Q: What is the target, and where is its site?

A: It is stage V sporulation protein AD from Clostridia, possibly just one domain. The site is mostly loops, with some helix, and mixes hydrophobic and charged side chains.

Q: The target sequence is: MSKKLGRSTIEMENAPVIRASATVVGKKEGEGPLKEEFDLINNDTSFSQETWEKAESEMLREAVQTALQKASLNSSDVEFIFAGDLLNQCIGATYGLREFQIPFIGMYGACSTMAESLAMASIFVDNGLASNAVAVTSSHFCSAERQFRFPLEYGGQRPPTAQWTATASGAAIVGTEEVSGMNVYVRSVCMGTIQDLGITDANNMGAAMAPAAAWTIKTFLEDTKTKPSDYDLILTGDLGQVGRDLLLELLLKDNISISEQHDDCGLILYDRESQDVHAGGSGCGCSASVLCSQILRRMRAGELNEVLFMATGALMSPTSVQQGESIPGIAHLIHLSTRKGGN

The starting 93-residue minibinder is: GLNFDVKDDNAFQQFMNQLVNVFEEEISDVKDEKLKEKLYKEAGKIVKELYKLRGSDEFKEIAEERLDEFIEKYGDDLEDFEKHIKVLYKQHQ

Structure prediction before any mutation:
């Protein structure tokens, strides 16, 4: 069964496999560089719903339904859904997923939620608690409570450090049964610790998250006794340009260079020049949609074989920001591989 | 129409955040940079005025009036703005 390796890494022993994945995104995402990669693009970001919470619920529902269809599974074939969003009580996921009648576990880790959900789904499958489990998350620009309104109130645009909350959902089915073609396995997970360097500027979430990403990457490499060059891609969720620059600098202070392997879902999802997203994409759906579309496709095509996926999160609330509290960061890491086992 | 308690600070802030999000999403897609800058300025005037009306019994009427005026002037320049304002109204009934 799953076993602890070193400080914070958990190795999978029974080769949980990503059986299917699906993505549903909004207009801005569908106009970006990944426009040919998503399963469904809805150019109406209300998703024909009467409220923004219902719009997010419908987007998330469609992602799960599409993933089930790809795997030729009914909802009764899935033992658990691990799901979350950026809303109180994960209400978008709650209303979107209630129709499936699958045991539901809400995940609330800000933009790190996709990695939390994948980690739990993989551990449950690896330990014989499920034959199939779903990891899904979403975000929606118009429903997100973490959007800043400055400088709009004064007629200006957002600052260069700001990021754009994605309208997107990504779903993955983790299971025991292999699929035809190239399989992608979850080999290990590394759960991060809360890191707080005193950042208070909510318009610079990348700076708040980078220390957590650095801690988790360093810890994983130490636990596994591996180095950056052992991986084809070290992918962060939504650091953006500012967070990426800081992450690379922090790791270099520890004599770790990842510049040749690193990319960030927030820098992949949009064209920063033409789509007005400044430092890049953000939100739970940013990393989930990039992973569940382009990245998994490239792995199944044999273009990427060893991938570290690390969803990042800035842990804050409207109240804590208004009170001037620091913004802690978190990052959780999933090691994805086209090789079943035995390094 | 709007029907939330304007003296409930959480409800007020949720409405204002979502209004700003609708403005930002719609205006960010405008390709004409001069028009985009003008739209941000006009939206900012509305948002600033509405924040000054926090807790006011007049908030609902003035908010609907300002948004209707913005739609009349600029609705043809913004692909889905009117539709998304209607979603916002239903969200906060």

How are changes judged?

A: Each step is compared with the parent sequence, the best design so far. All structures and effects come from computation, not experiment.

Q: Binder K48, in helix 2, rests against target E153. True or false: K48R weakens binding.

A: False; predicted binding barely shifts. Arginine hydrogen-bonds to the E153 backbone and keeps the positive charge, so the swap is probably near equivalent. The parent stays.

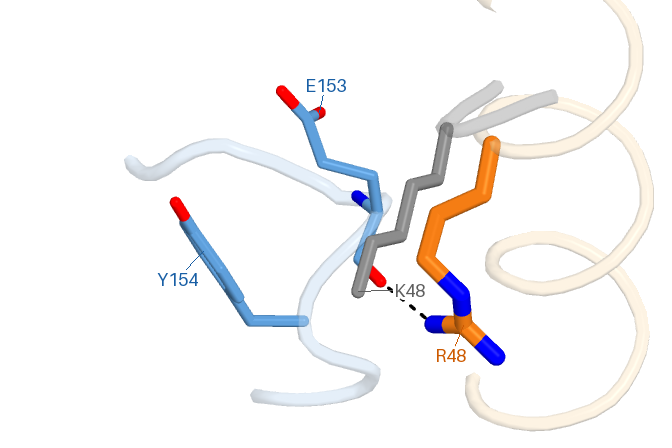
K48R near target E153 and Y154, with the old side chain gray, the new one orange and target residues blue. Here and below, any dashes link polar atoms that lie close in one sampled model; only those that persist from model to model count as bonds in the text.

Q: Binder K90, in helix 4, lies against target E50. How does K90Y compare with the parent?

A: It probably underperforms and is dropped. Its placement is uncertain, but losing a positive charge beside glutamate may be the cost.

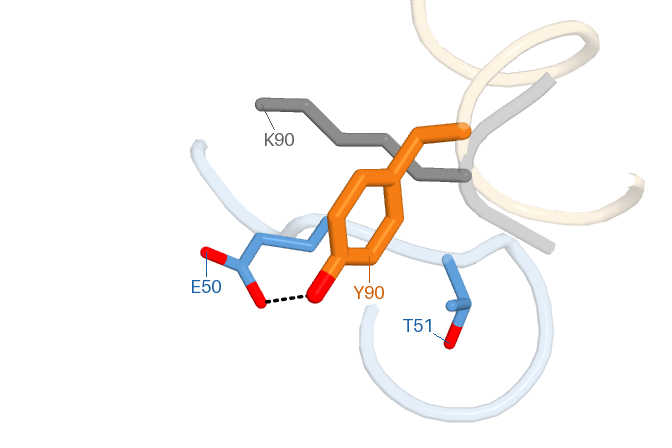
K90Y with target E50 and T51.

Q: Binder E24, in helix 1, contacts target F141 and R158. In helix 4, H84 leans on target W52 and L88 grazes it. Do E24N, H84F and L88W improve binding?

A: No, predicted binding worsens, so the parent stays. Larger rings might crowd W52, but without a reliable structure no single change can be blamed.

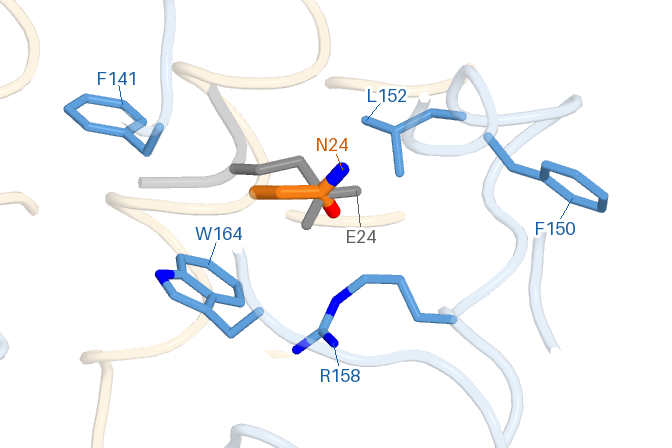
E24N with target F141, L152 and R158.

Q: Next, E24D and L88Y revisit those positions, with G44P in helix 2, where glycine skims target L152 and E153. Does the binder attach better?

A: No, it is predicted to attach far less well, and the set is dropped. No dependable pose emerges. Proline tends to disrupt helices, making it one suspect.

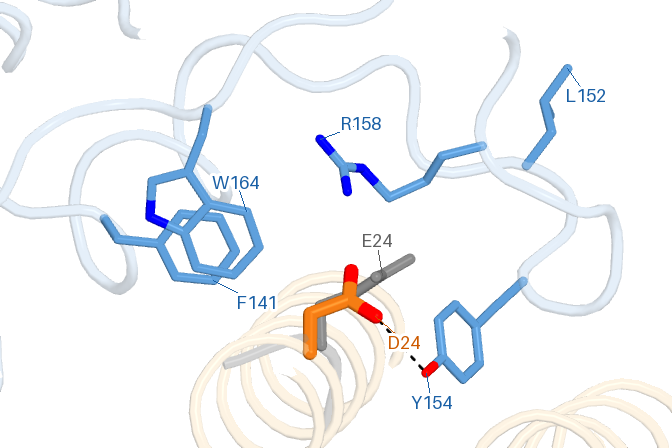
E24D with target F141, R158 and W164.

Q: Binder N17, in helix 1, has no lasting target contact. Does N17D weaken or strengthen the grip?

A: Neither; the modelled grip is essentially unchanged. Aspartate reaches target R146, but apparently gains too little to replace the parent.

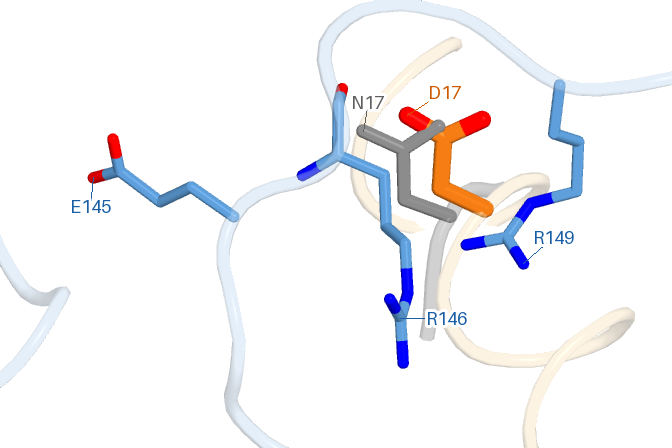
N17D with target E145, R146 and R149.

Q: Binder M16, in helix 1, lacks a stable contact, loop residue K31 brushes target S274, and K90 meets E50. Is the M16L, K31E, K90E variant tighter or looser?

A: Looser, by prediction, and it is discarded. The geometry is unclear, though a glutamate at 90 could repel target E50.

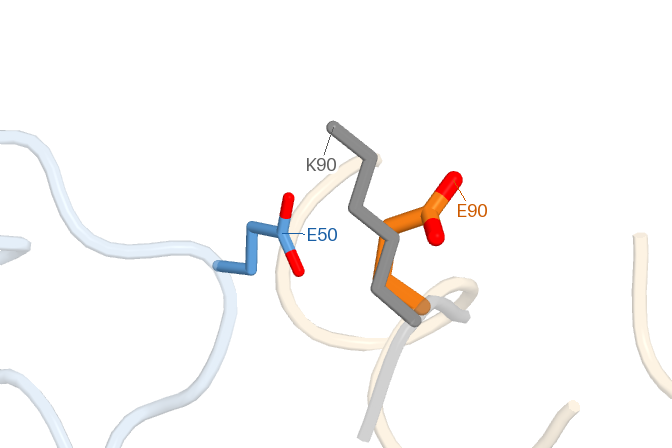
K90E with target E50.

Q: Binder V20, in helix 1, touches target R149 and L152, G44 skims L152, and K83, in helix 4, forms a salt bridge with target D44. True or false: V20I, G44L and K83I weaken binding.

A: True, in the prediction, so the parent stays. The pose is doubtful; either the added bulk or the loss of lysine's charge could matter.

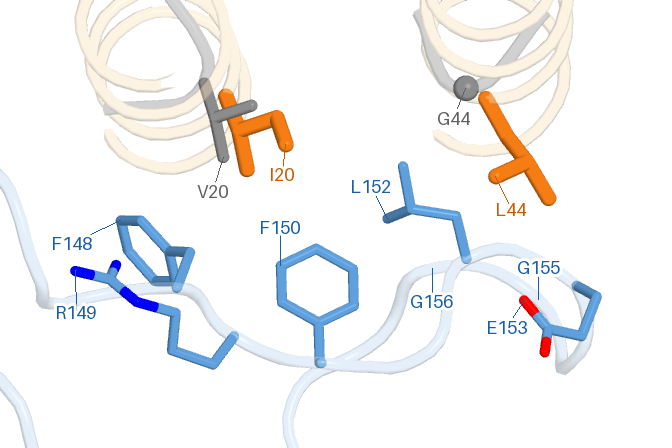
V20I and G44L with target R149, L152 and E153.

Q: Binder Y40, in helix 2, sits against target L152 and Q157. How does Y40H compare?

A: It probably matches the parent, which stays. Histidine only grazes target G156 and Q157. Salt bridges appear from binder E24 to target R149 and binder K90 to target E50, perhaps compensating.

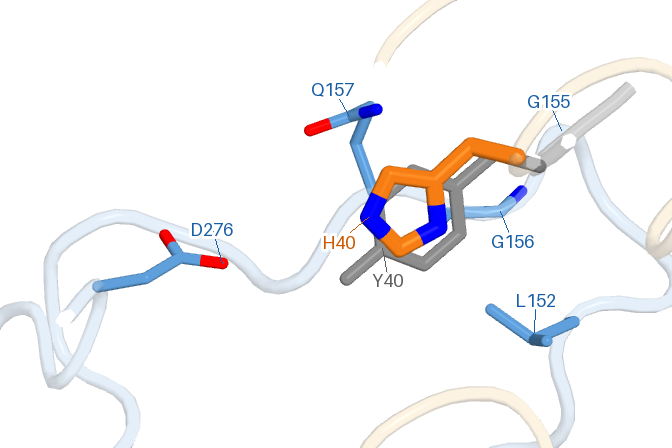
Y40H with target L152, G156 and Q157.

Q: Binder loop residue E79 forms a salt bridge with target K27, while E24 meets F141 and R158, and K90 meets E50. Do E24M, E79A and K90Q improve binding?

A: No, computed binding is far worse, and they are dropped. No trustworthy structure results, but each removes a charge near an opposite one, plausibly a cumulative loss.

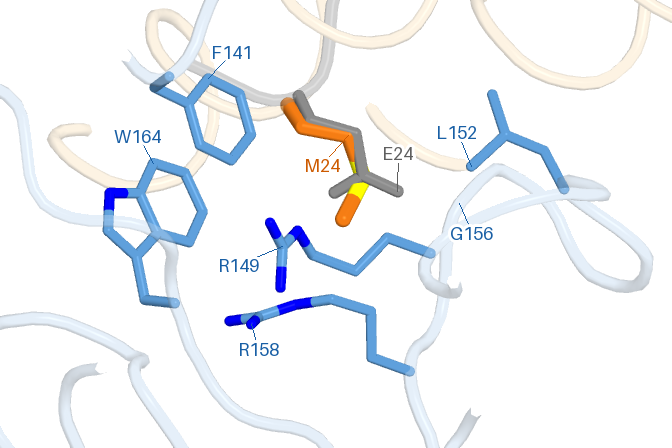
E24M with target F141, R149 and R158.

Q: Binder G44 only skims target L152 and E153. After G44A, does the binder attach better?

A: No, it is expected to attach about as before. The methyl group meets L152, seemingly too small an addition to count. The parent stays.

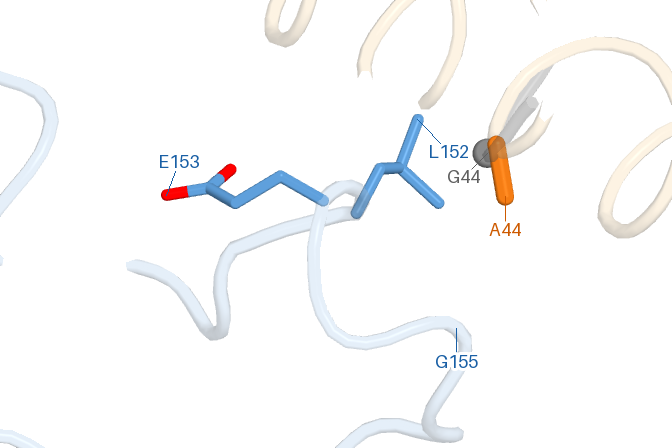
G44A with target L152, E153 and G155.

Q: Binder N17 has no lasting contact. N21, in helix 1, touches target F141 and hydrogen-bonds to the F141 and A144 backbones. V87, in helix 4, contacts target T51 and W52. Do N17G, N21A and V87M weaken or strengthen the grip?

A: They strengthen the predicted grip, and all three enter the parent sequence. Methionine spans target S46, E50, T51 and W52. G17 and A21 make only glancing contacts, while binder Q18 gains W52, R146 and the C142 backbone, and some L152 and W164 contacts fade. Longer reach at 87 and room around Q18 may both help.

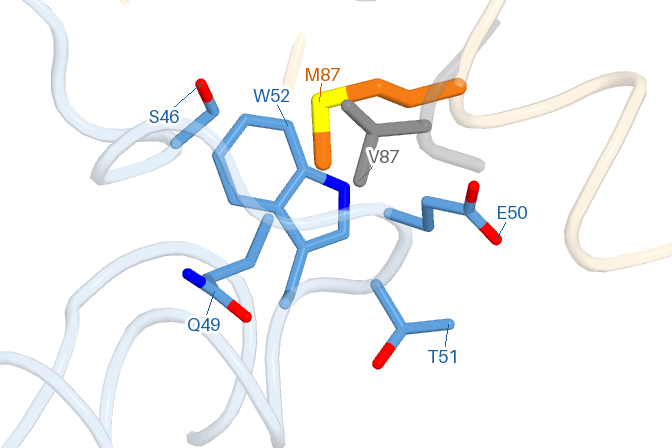
V87M with target S46, E50, T51 and W52.

Q: Binder V22, in helix 1, touches target W52, E79 pairs with K27, and Q91, in helix 4, hydrogen-bonds to target E53. Is the V22L, E79R, Q91M variant tighter or looser?

A: It is predicted to be much looser and is discarded. The pose is unresolved, but arginine could repel K27, and methionine cannot replace glutamine's hydrogen bond.

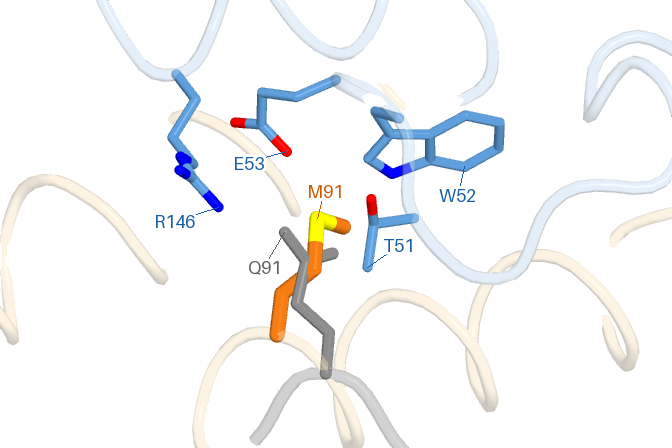
Q91M with target T51, W52 and E53.

Q: Binder loop residue D80 brushes target N43. True or false: D80S weakens binding.

A: False; modelled binding hardly moves. Serine holds no contact, suggesting a peripheral position. The parent stays.

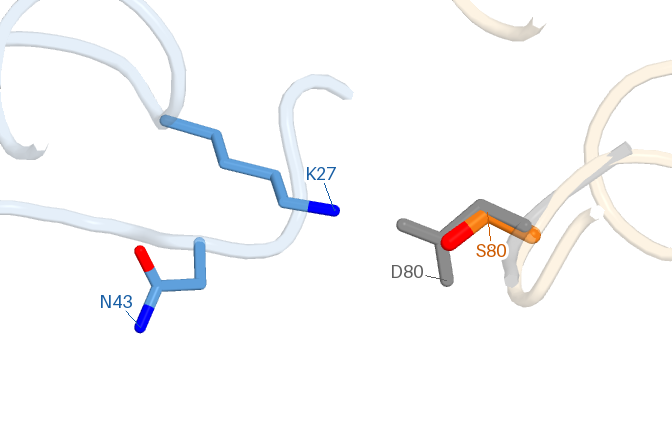
D80S with target K27 and N43.

Q: Binder E25, in helix 1, hydrogen-bonds to target T45 and touches F141 and C142. H84 leans on W52, and M87 spans S46 to W52. How does E25Y, H84L, M87V compare?

A: It probably underperforms and is dropped. Tyrosine keeps the T45 bond and reaches W164, and leucine touches T45 and W52. Valine gives up S46 and E50, and binder K83 loses a hydrogen bond to S46. Those losses may outweigh the gains.

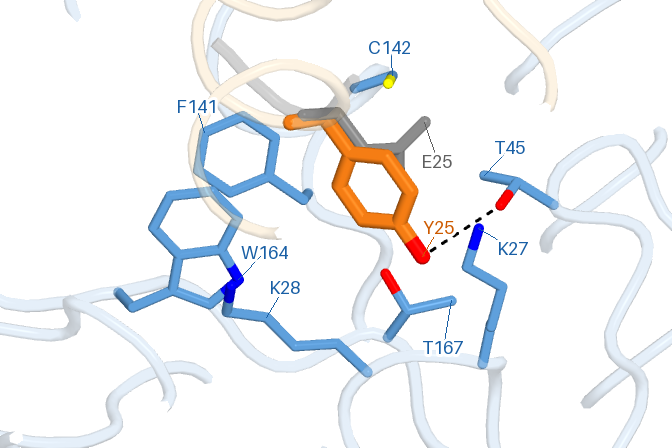
E25Y with target T45, F141 and W164.

Q: Binder H84 rests on target W52. Does H84V alone improve binding?

A: No, predicted binding worsens, so histidine stays. Valine still touches W52, but binder E25 loses its bond to T45. Histidine's flat, polar ring may suit this spot, since phenylalanine and leucine also appeared in losing variants.

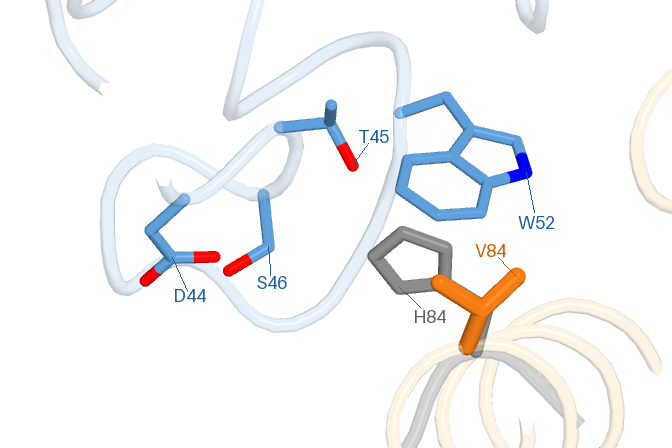
H84V with target T45 and W52.

Q: Binder V20 now lacks a stable contact, A21 grazes target F141, C142 and E145, and E24 touches F141 and R158 while pairing with R149. After V20N, A21S and E24Y, does the binder attach better?

A: Yes, it is predicted to, and this becomes the parent. Tyrosine nestles among target F141, F150, L152, G156 and R158 and hydrogen-bonds to the P151 backbone. N20 bonds to the F150 backbone, and S21 settles against F141 and C142. The ring plausibly fills space that glutamate cannot, though its contribution is not isolated.

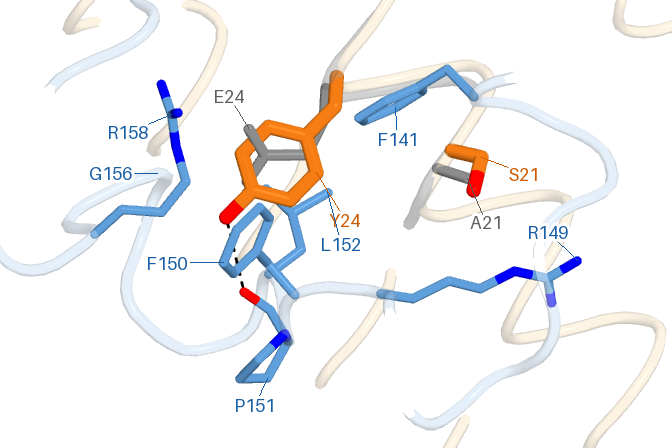
E24Y and A21S with target F141, F150, L152 and R158.

Q: Binder D29, in helix 1, forms a salt bridge with target K28 but lies near target E31. Does D29F weaken or strengthen the grip?

A: It strengthens the computed grip and is kept. Phenylalanine lies against target K27, K28 and E31. Relieving repulsion and covering those side chains' nonpolar stems probably outweighs the salt bridge. Meanwhile binder Y24 shifts its hydrogen bond to the G156 backbone, and N20 loses its bond to F150.

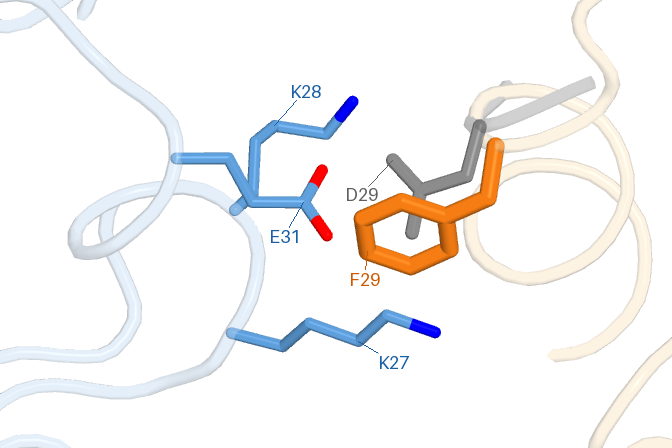
D29F with target K27, K28 and E31.

Q: Which design is best overall?

A: The one carrying N17G, V20N, N21S, E24Y, D29F and V87M. It is predicted to bind far better than the start, with a confidently modelled interface.

Its sequence is: GLNFDVKDDNAFQQFMGQLNSVFYEEISFVKDEKLKEKLYKEAGKIVKELYKLRGSDEFKEIAEERLDEFIEKYGDDLEDFEKHIKMLYKQHQ

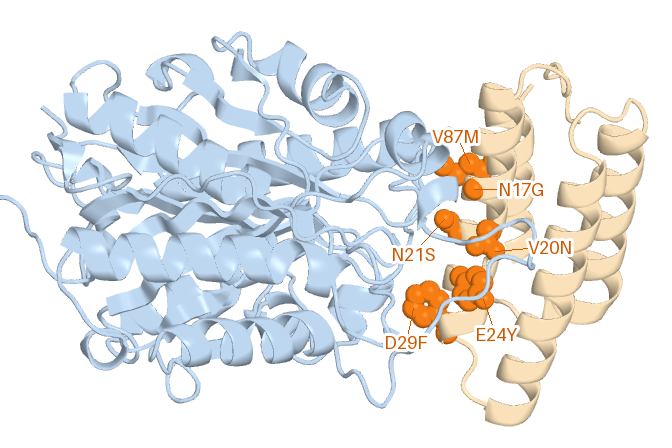
The final complex, target pale blue and binder pale orange, with side chains that differ from the start as orange spheres.

Q: What does this target want from a binder?

A: On binder helix 1, the predictions favor tyrosine at 24 among target F141, R158 and W164, a small residue at 21 against F141 and C142, and phenylalanine at 29 over K27, K28 and E31. On helix 4, they favor histidine at 84 and a long, flexible methionine at 87 around target W52. Of these, only 29 and 84 are tested alone.

They also favor keeping the polar partners: binder E79 with target K27, K83 with D44, K90 with E50, and Q18 and Q91 with E53. The single swaps at binder 17, 40, 44, 48 and 80 make little difference. The predictions argue against removing or reversing the paired charges at 79, 83 and 90, an acid at 29 and, more tentatively, proline in helix 2 or bulky rings at 88.